Mutating a nanobody against an antibiotic biosynthesis monooxygenase

The target is an antibiotic biosynthesis monooxygenase from Alphaproteobacteria.

Target sequence: MIIVTGSVTAKPGSFEALLEASLAHVHRSRTEDGCISHAVRIDSEDPMKLVFFEEWRDMAALQAHFTTPGIAELLAAFREHSCASEKITAYEATKLPPLG

Starting nanobody, numbered sequentially along its chain: EVQLVESGGGLVQPGGSLRLSCAASGFLSISFYIIGWVRRAPGKGEELVAYLLSALGYTWYADSVKGRFTISADISKNTAYLQMNSLRVEDTAVYYCARAKAFVGDRPVFGYWGQGTLVTVSS

Backbone model:
Amino acid sequence: MIIVTGSVTAKPGSFEALLEASLAHVHRSRTEDGCISHAVRIDSEDPMKLVFFEEWRDMAALQAHFTTPGIAELLAAFREHSCASEKITAYEATKLPPLG
Amino acid sequence: EVQLVESGGGLVQPGGSLRLSCAASGFLSISFYIIGWVRRAPGKGEELVAYLLSALGYTWYADSVKGRFTISADISKNTAYLQMNSLRVEDTAVYYCARAKAFVGDRPVFGYWGQGTLVTVSS
């Protein structure tokens, strides 16, 4: 399983547009083969910052995700509506049994 | 519109080196796309040589070039590179830079192609 994390911070006045584009991307991504989960959340300590969290079956599924038209749409929204981003980070992971 | 322009081809002796460049335009950033090098030799089909997804640091190489070729990118210049070392006569081909449009199994399918650059390896 591949876990992907990343974040983007909105320009002043652009938070709603950035959030709308980010949610559209999340919803499109959830329909893709090999997407186990995909979510975006507002950072509780920086209300202008959106944090992405994604789970992908394997590297092939994640690579296919990067071939979709939705990636170009998201990048255009980041260019227009964001002022900062963190590098995306990927982890190879095994889900443990539920704790408790 | 997506455009990829290759450069750096030429004539080189066996054992020599060349660096191919692939300048991208119409992209916001090449780091989020799979960029690859495909070669065609006279009388032969296509061979996928290498590909890169820079955002994840992921590279893949054909067995025929492992240890000799290195794919890389300079994100600030929106440019990918193929460093070719220890060149052999069988590396002679037209080299195309391409961007993937899909995956079939574990293999990328390229849909956006440059014009190609000729590499000739001969003594």

Every structure and binding outcome here comes from computation, not experiment.

Does I to P at binder position 34 improve binding to the target? No, it makes predicted binding worse, and it is dropped. I34, in CDR1, rests against the target's Q63, whereas the proline variant has no reliable modelled position on the target. Proline restricts the backbone and lacks an amide hydrogen, so it may distort this segment.

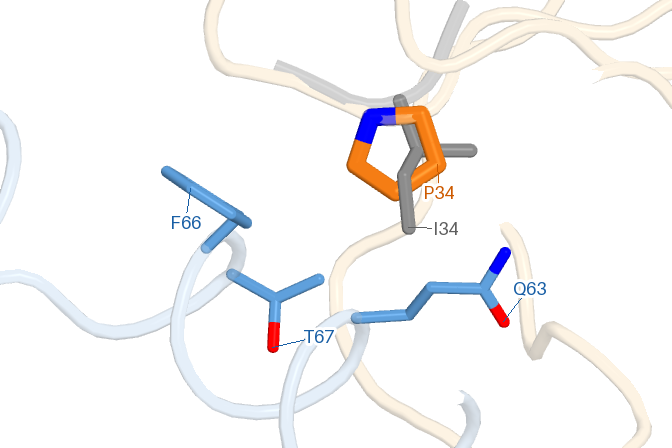
I to P at position 34 near target Q63, F66 and T67, with the old side chain gray, the new one orange and target residues blue. Throughout, dashed lines are the polar contacts of just the one model drawn; the text counts only contacts that most of the models share.

Does A to G at position 102 reduce the binder's affinity? Yes, predicted affinity falls sharply, so alanine stays. A102, in CDR3, only grazes the target's T67, yet the glycine variant cannot be placed with confidence. So slight a contact does not explain so large a loss.

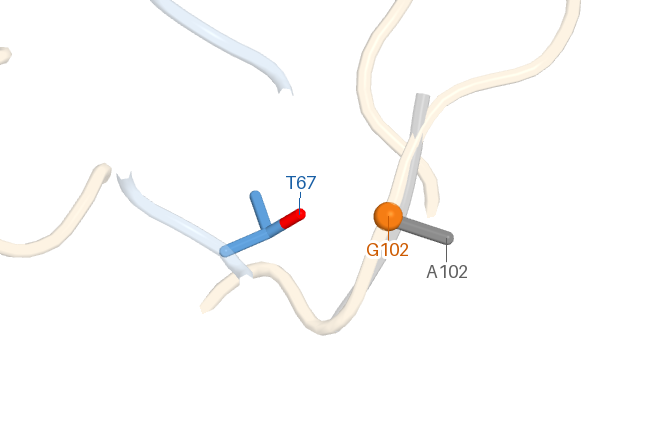
A to G at position 102, laid onto the earlier design's pose, with target T67.

Is my colleague right that combining L to I at position 28 with I to P at position 34 weakens binding? Yes, the variant is predicted to bind more poorly and is discarded. L28, in CDR1, lies against the target's L75, A76 and R79, and I34 against its Q63, but afterwards no dependable pose emerges. Proline already hurts alone, so we learn little about isoleucine at 28.

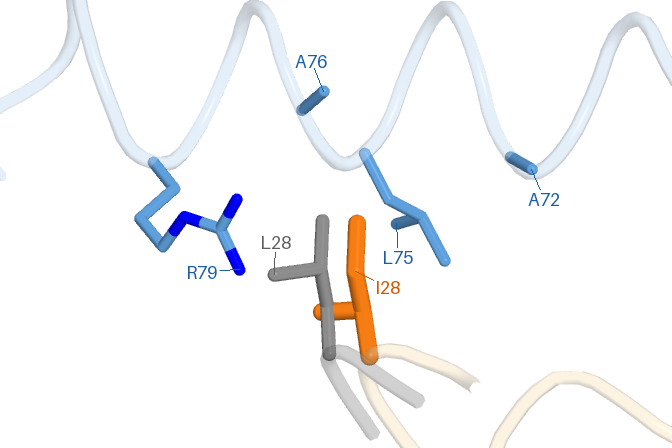
L to I at position 28, with target A72, L75, A76 and R79.

Do Y to N at position 58 and A to S at position 102 improve binding? No, computed binding is worse, and the starting design stands. Y58, in CDR2, covers the target's M59 and Q63 while A102 brushes its T67; the variant's placement is uncertain. Small, polar asparagine may be a poor substitute for the ring, though the serine could also contribute.

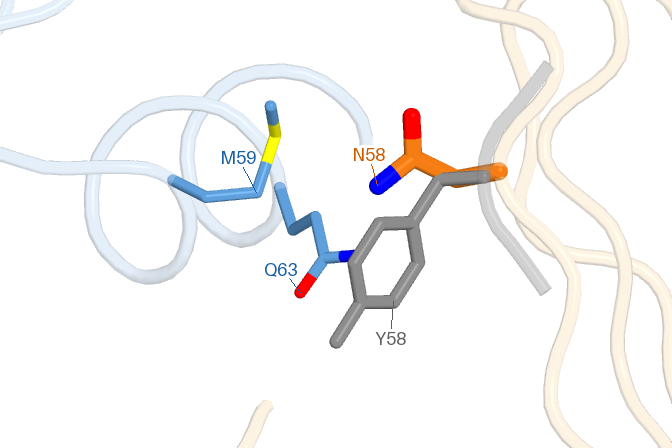
Y to N at position 58, with target M59 and Q63.

Do Y to H at position 51 and L to I at position 56 reduce affinity? No, predicted affinity rises greatly, making this CDR2 variant the best design so far. Where Y51 leans on the target's Q63, H51 forms a hydrogen bond to it. L56 touches the target's L62, F66 and I88, while I56 meets M59, L62, F66 and A90. The binder's L53 also gains contact with Q63. Isoleucine's branching may suit this hydrophobic patch, but the credit belongs to the pair.

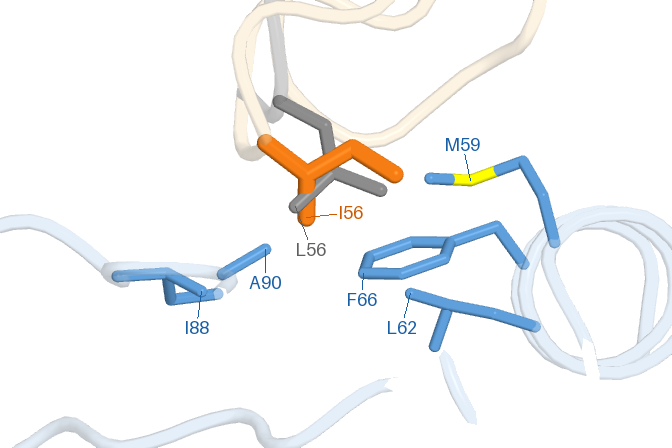
L to I at position 56, with target M59, L62, F66, I88 and A90.

Is it true, as my colleague thinks, that I to W at position 34 with D to N at position 106 weakens binding? Yes, modelled binding is much poorer, and neither is kept. W34 retains contact with the target's Q63 and hydrogen bonds to its backbone. In CDR3, D106 skims the target's A60, and N106 skims A60 and Q63. Although the binder's F103 gains target T67, H51 loses its hydrogen bond, L53 loses Q63 and I56 loses L62. The bulky tryptophan may displace its neighbors.

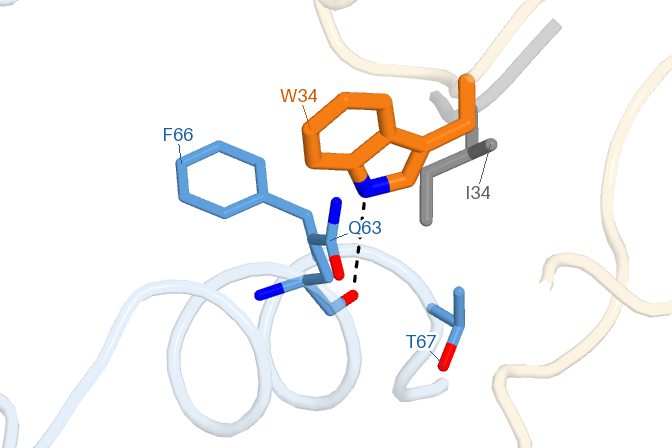
I to W at position 34, with target Q63, F66 and T67.

Does S to D at position 29 improve binding? Yes, predicted binding improves, and D29 joins the best design so far. Neither residue at this CDR1 position touches the target consistently, so contacts do not explain the gain. The added charge might influence loop shape or act at a distance.

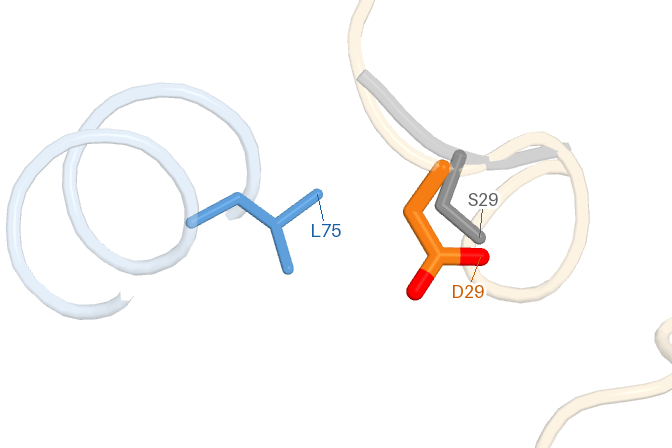
S to D at position 29, with target L75.

Do D to G at position 29 and L to M at position 53 reduce affinity? Yes, computed affinity drops steeply, and both are rejected. Position 29 still makes no lasting contact. In CDR2, L53 touches the target's Q63 and F66, but M53 keeps only F66, which the binder's I56 now loses. Altered packing, loss of the helpful aspartate, or both may be responsible.

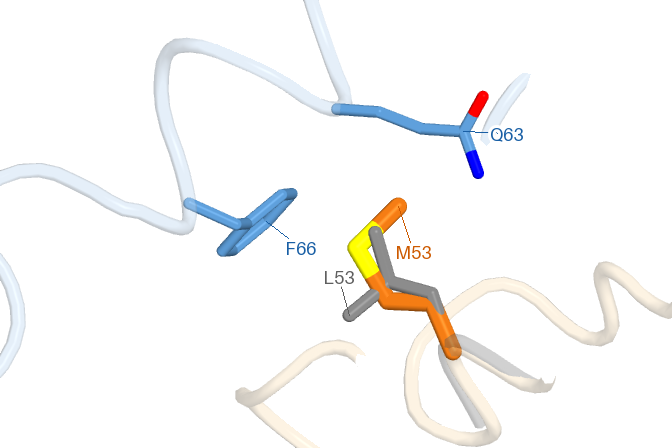
L to M at position 53, with target Q63 and F66.

My colleague expects I to R at position 34 to weaken binding; would you agree? The prediction does, by a wide margin, so isoleucine stays. I34 sits against the target's Q63, while the arginine variant finds no convincing pose. A long, charged side chain probably fits badly where a compact hydrophobic one serves.

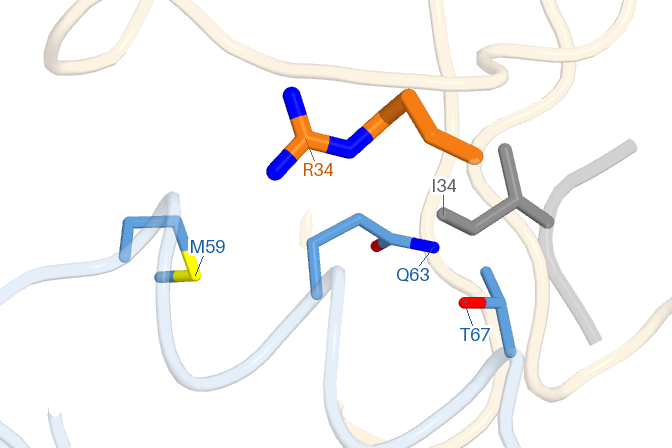
I to R at position 34, with target M59, Q63 and T67.

Does Y to E at position 33 improve binding? No, it worsens predicted binding and is set aside. Y33, in CDR1, lies on the target's L75, but glutamate holds no stable contact. The binder's L53 also loses target Q63, and I56 loses F66. A carboxylate is presumably a poor partner for the nonpolar leucine.

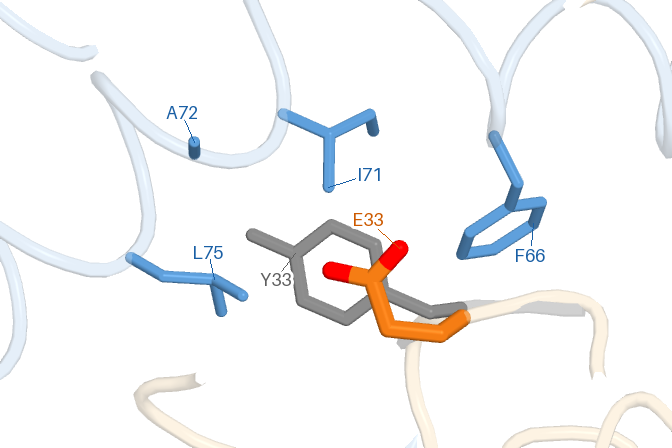
Y to E at position 33, with target F66, I71, A72 and L75.

Do Y to F at position 58 and A to L at position 100 reduce affinity? Yes, modelled affinity is far lower, and neither carries forward. F58 keeps tyrosine's contacts with the target's M59 and Q63, and L100, in CDR3, presses on target T67, which alanine hardly reaches. Yet H51 loses its hydrogen bond, L53 loses Q63 and I56 loses F66. The larger leucine may shift the binder, though the missing hydroxyl could matter too.

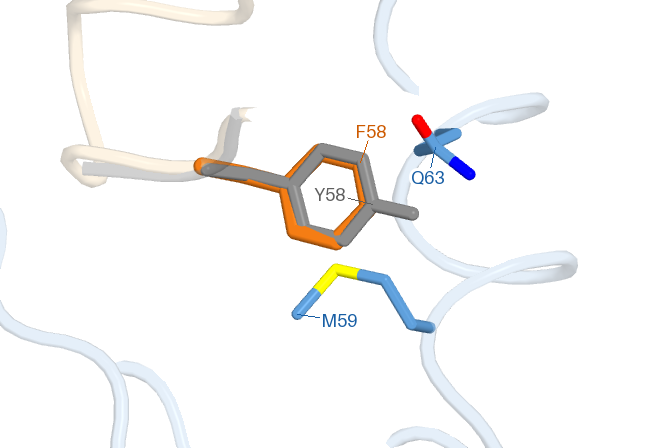
Y to F at position 58, with target M59 and Q63.

Is my colleague right that A to G at position 102 weakens the best design so far? No, predicted binding is comparable, and without a gain alanine stays. Both residues just brush the target's T67. The same mutation is very costly in the starting design, so its effect appears to depend on the surrounding sequence.

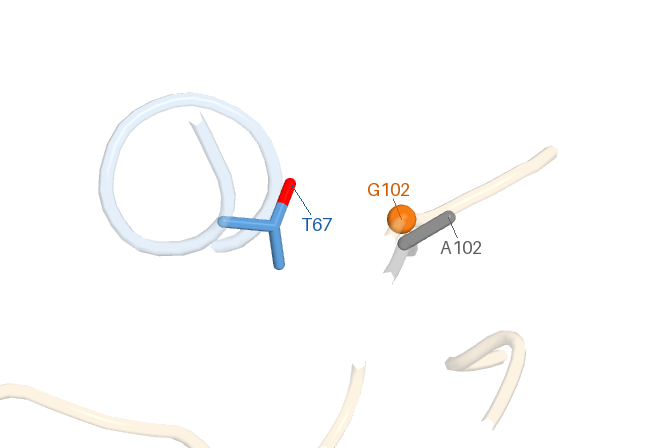
A to G at position 102, with target T67.

Do Y to V at position 58 and D to W at position 106 improve binding? No, they make computed binding much worse and are dropped. V58 keeps the target's M59 but loses Q63, and the binder's H51 loses its hydrogen bond. W106 settles against the target's M59 and A60, where aspartate only grazes A60. That added contact apparently cannot offset the losses around Q63.

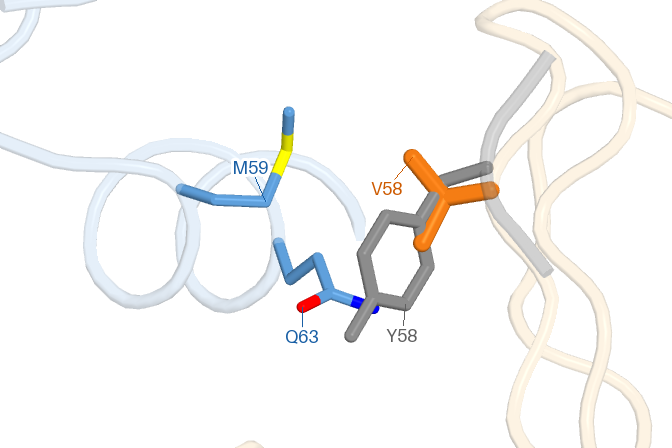
Y to V at position 58, with target M59 and Q63.

Does L to P at position 28 reduce affinity? No, predicted affinity seems steady, though the mutation is not adopted. L28 touches the target's L75 and R79, and proline keeps only R79. The lost contact may be dispensable because the binder's F32 and Y33 also cover L75.

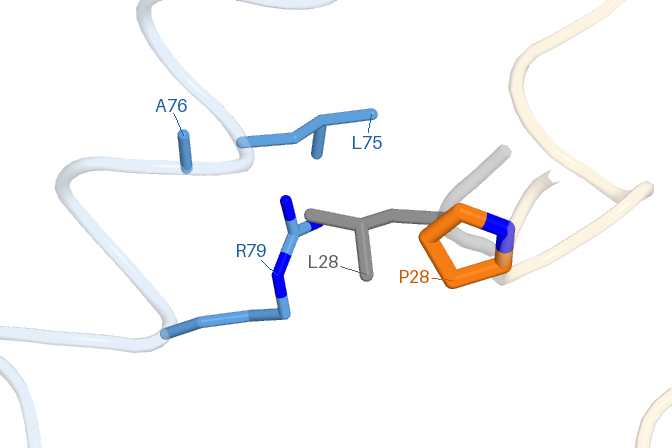
L to P at position 28, with target L75, A76 and R79.

Is it true, as my colleague suspects, that L to V at position 53 with Y to M at position 58 weakens binding? Yes, the variant is expected to bind far more poorly and is discarded. L53 contacts the target's Q63 and F66, and Y58 its M59 and Q63; with both replaced, no trustworthy pose remains. Shortening one side chain and removing the other's ring may undermine the packing around Q63.

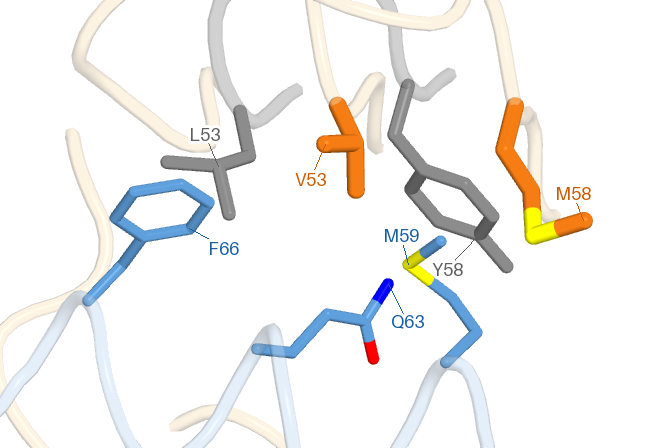
L to V at position 53 and Y to M at position 58, with target M59, Q63 and F66.

Do H to Y at position 51 and I to L at position 56 improve binding? No, this reversal makes predicted binding worse, so H51 and I56 remain. Here tyrosine, like histidine, hydrogen bonds to the target's Q63. I56 by now touches the target's M59, L62, F66, I88 and A90, and leucine gives up M59 and A90. This hints that isoleucine's reach matters, although no variant separates the two mutations.

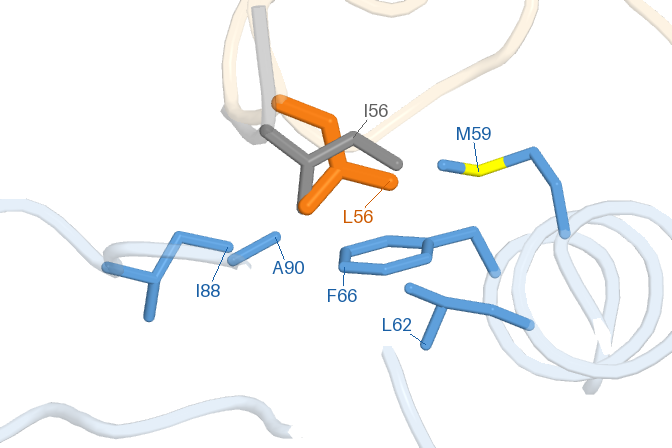
I to L at position 56, with target M59, L62, F66, I88 and A90.

Do A to S at position 102 and F to T at position 103 reduce affinity? No, computed affinity is about the same, and neither is taken up. Serine, like alanine, scarcely meets the target's T67. F103 spreads over the target's A60, Q63 and A64, while threonine keeps only Q63, suggesting that this CDR3 ring is not essential.

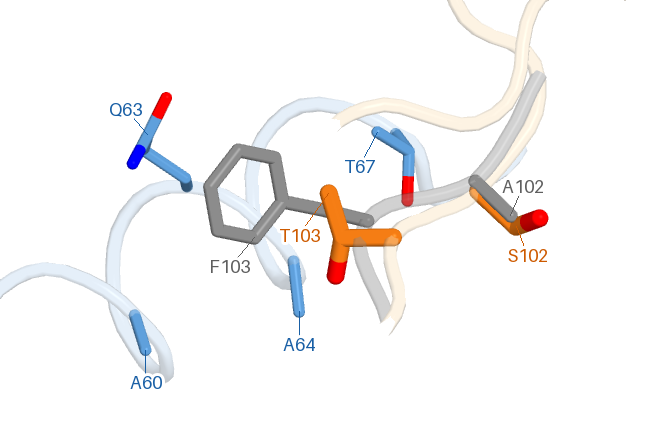
F to T at position 103 and A to S at position 102, with target A60, Q63, A64 and T67.

The best design overall carries S to D at position 29, Y to H at position 51 and L to I at position 56. It is predicted to bind far better than the start, with a confidently modelled interface.

Final sequence: EVQLVESGGGLVQPGGSLRLSCAASGFLDISFYIIGWVRRAPGKGEELVAHLLSAIGYTWYADSVKGRFTISADISKNTAYLQMNSLRVEDTAVYYCARAKAFVGDRPVFGYWGQGTLVTVSS

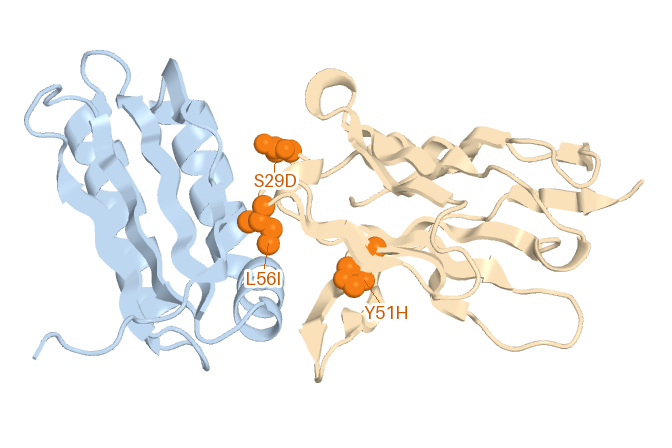
The whole final complex, with the target pale blue, the binder pale orange and side chains that differ from the start as orange spheres.

What, then, does this target want? The predictions favor hydrophobic packing around its Q63 and F66, carried largely by the binder's CDR2: hydrogen-bonding histidine at 51 paired with branched isoleucine at 56, alongside leucine at 53 and tyrosine at 58. The evidence for those last two comes only from double mutations. In CDR1, they favor compact isoleucine at 34, an aromatic ring at 33 beside the untested F32 on target L75, and aspartate at 29 despite its lack of steady contact.

Binder positions 28, 102 and 103 appear more tolerant in the improved design. The predictions argue against proline or arginine at 34, probably tryptophan there too, and glutamate at 33. They also disfavor variants that gain a contact through a larger side chain while loosening the binder's hold on the target's Q63.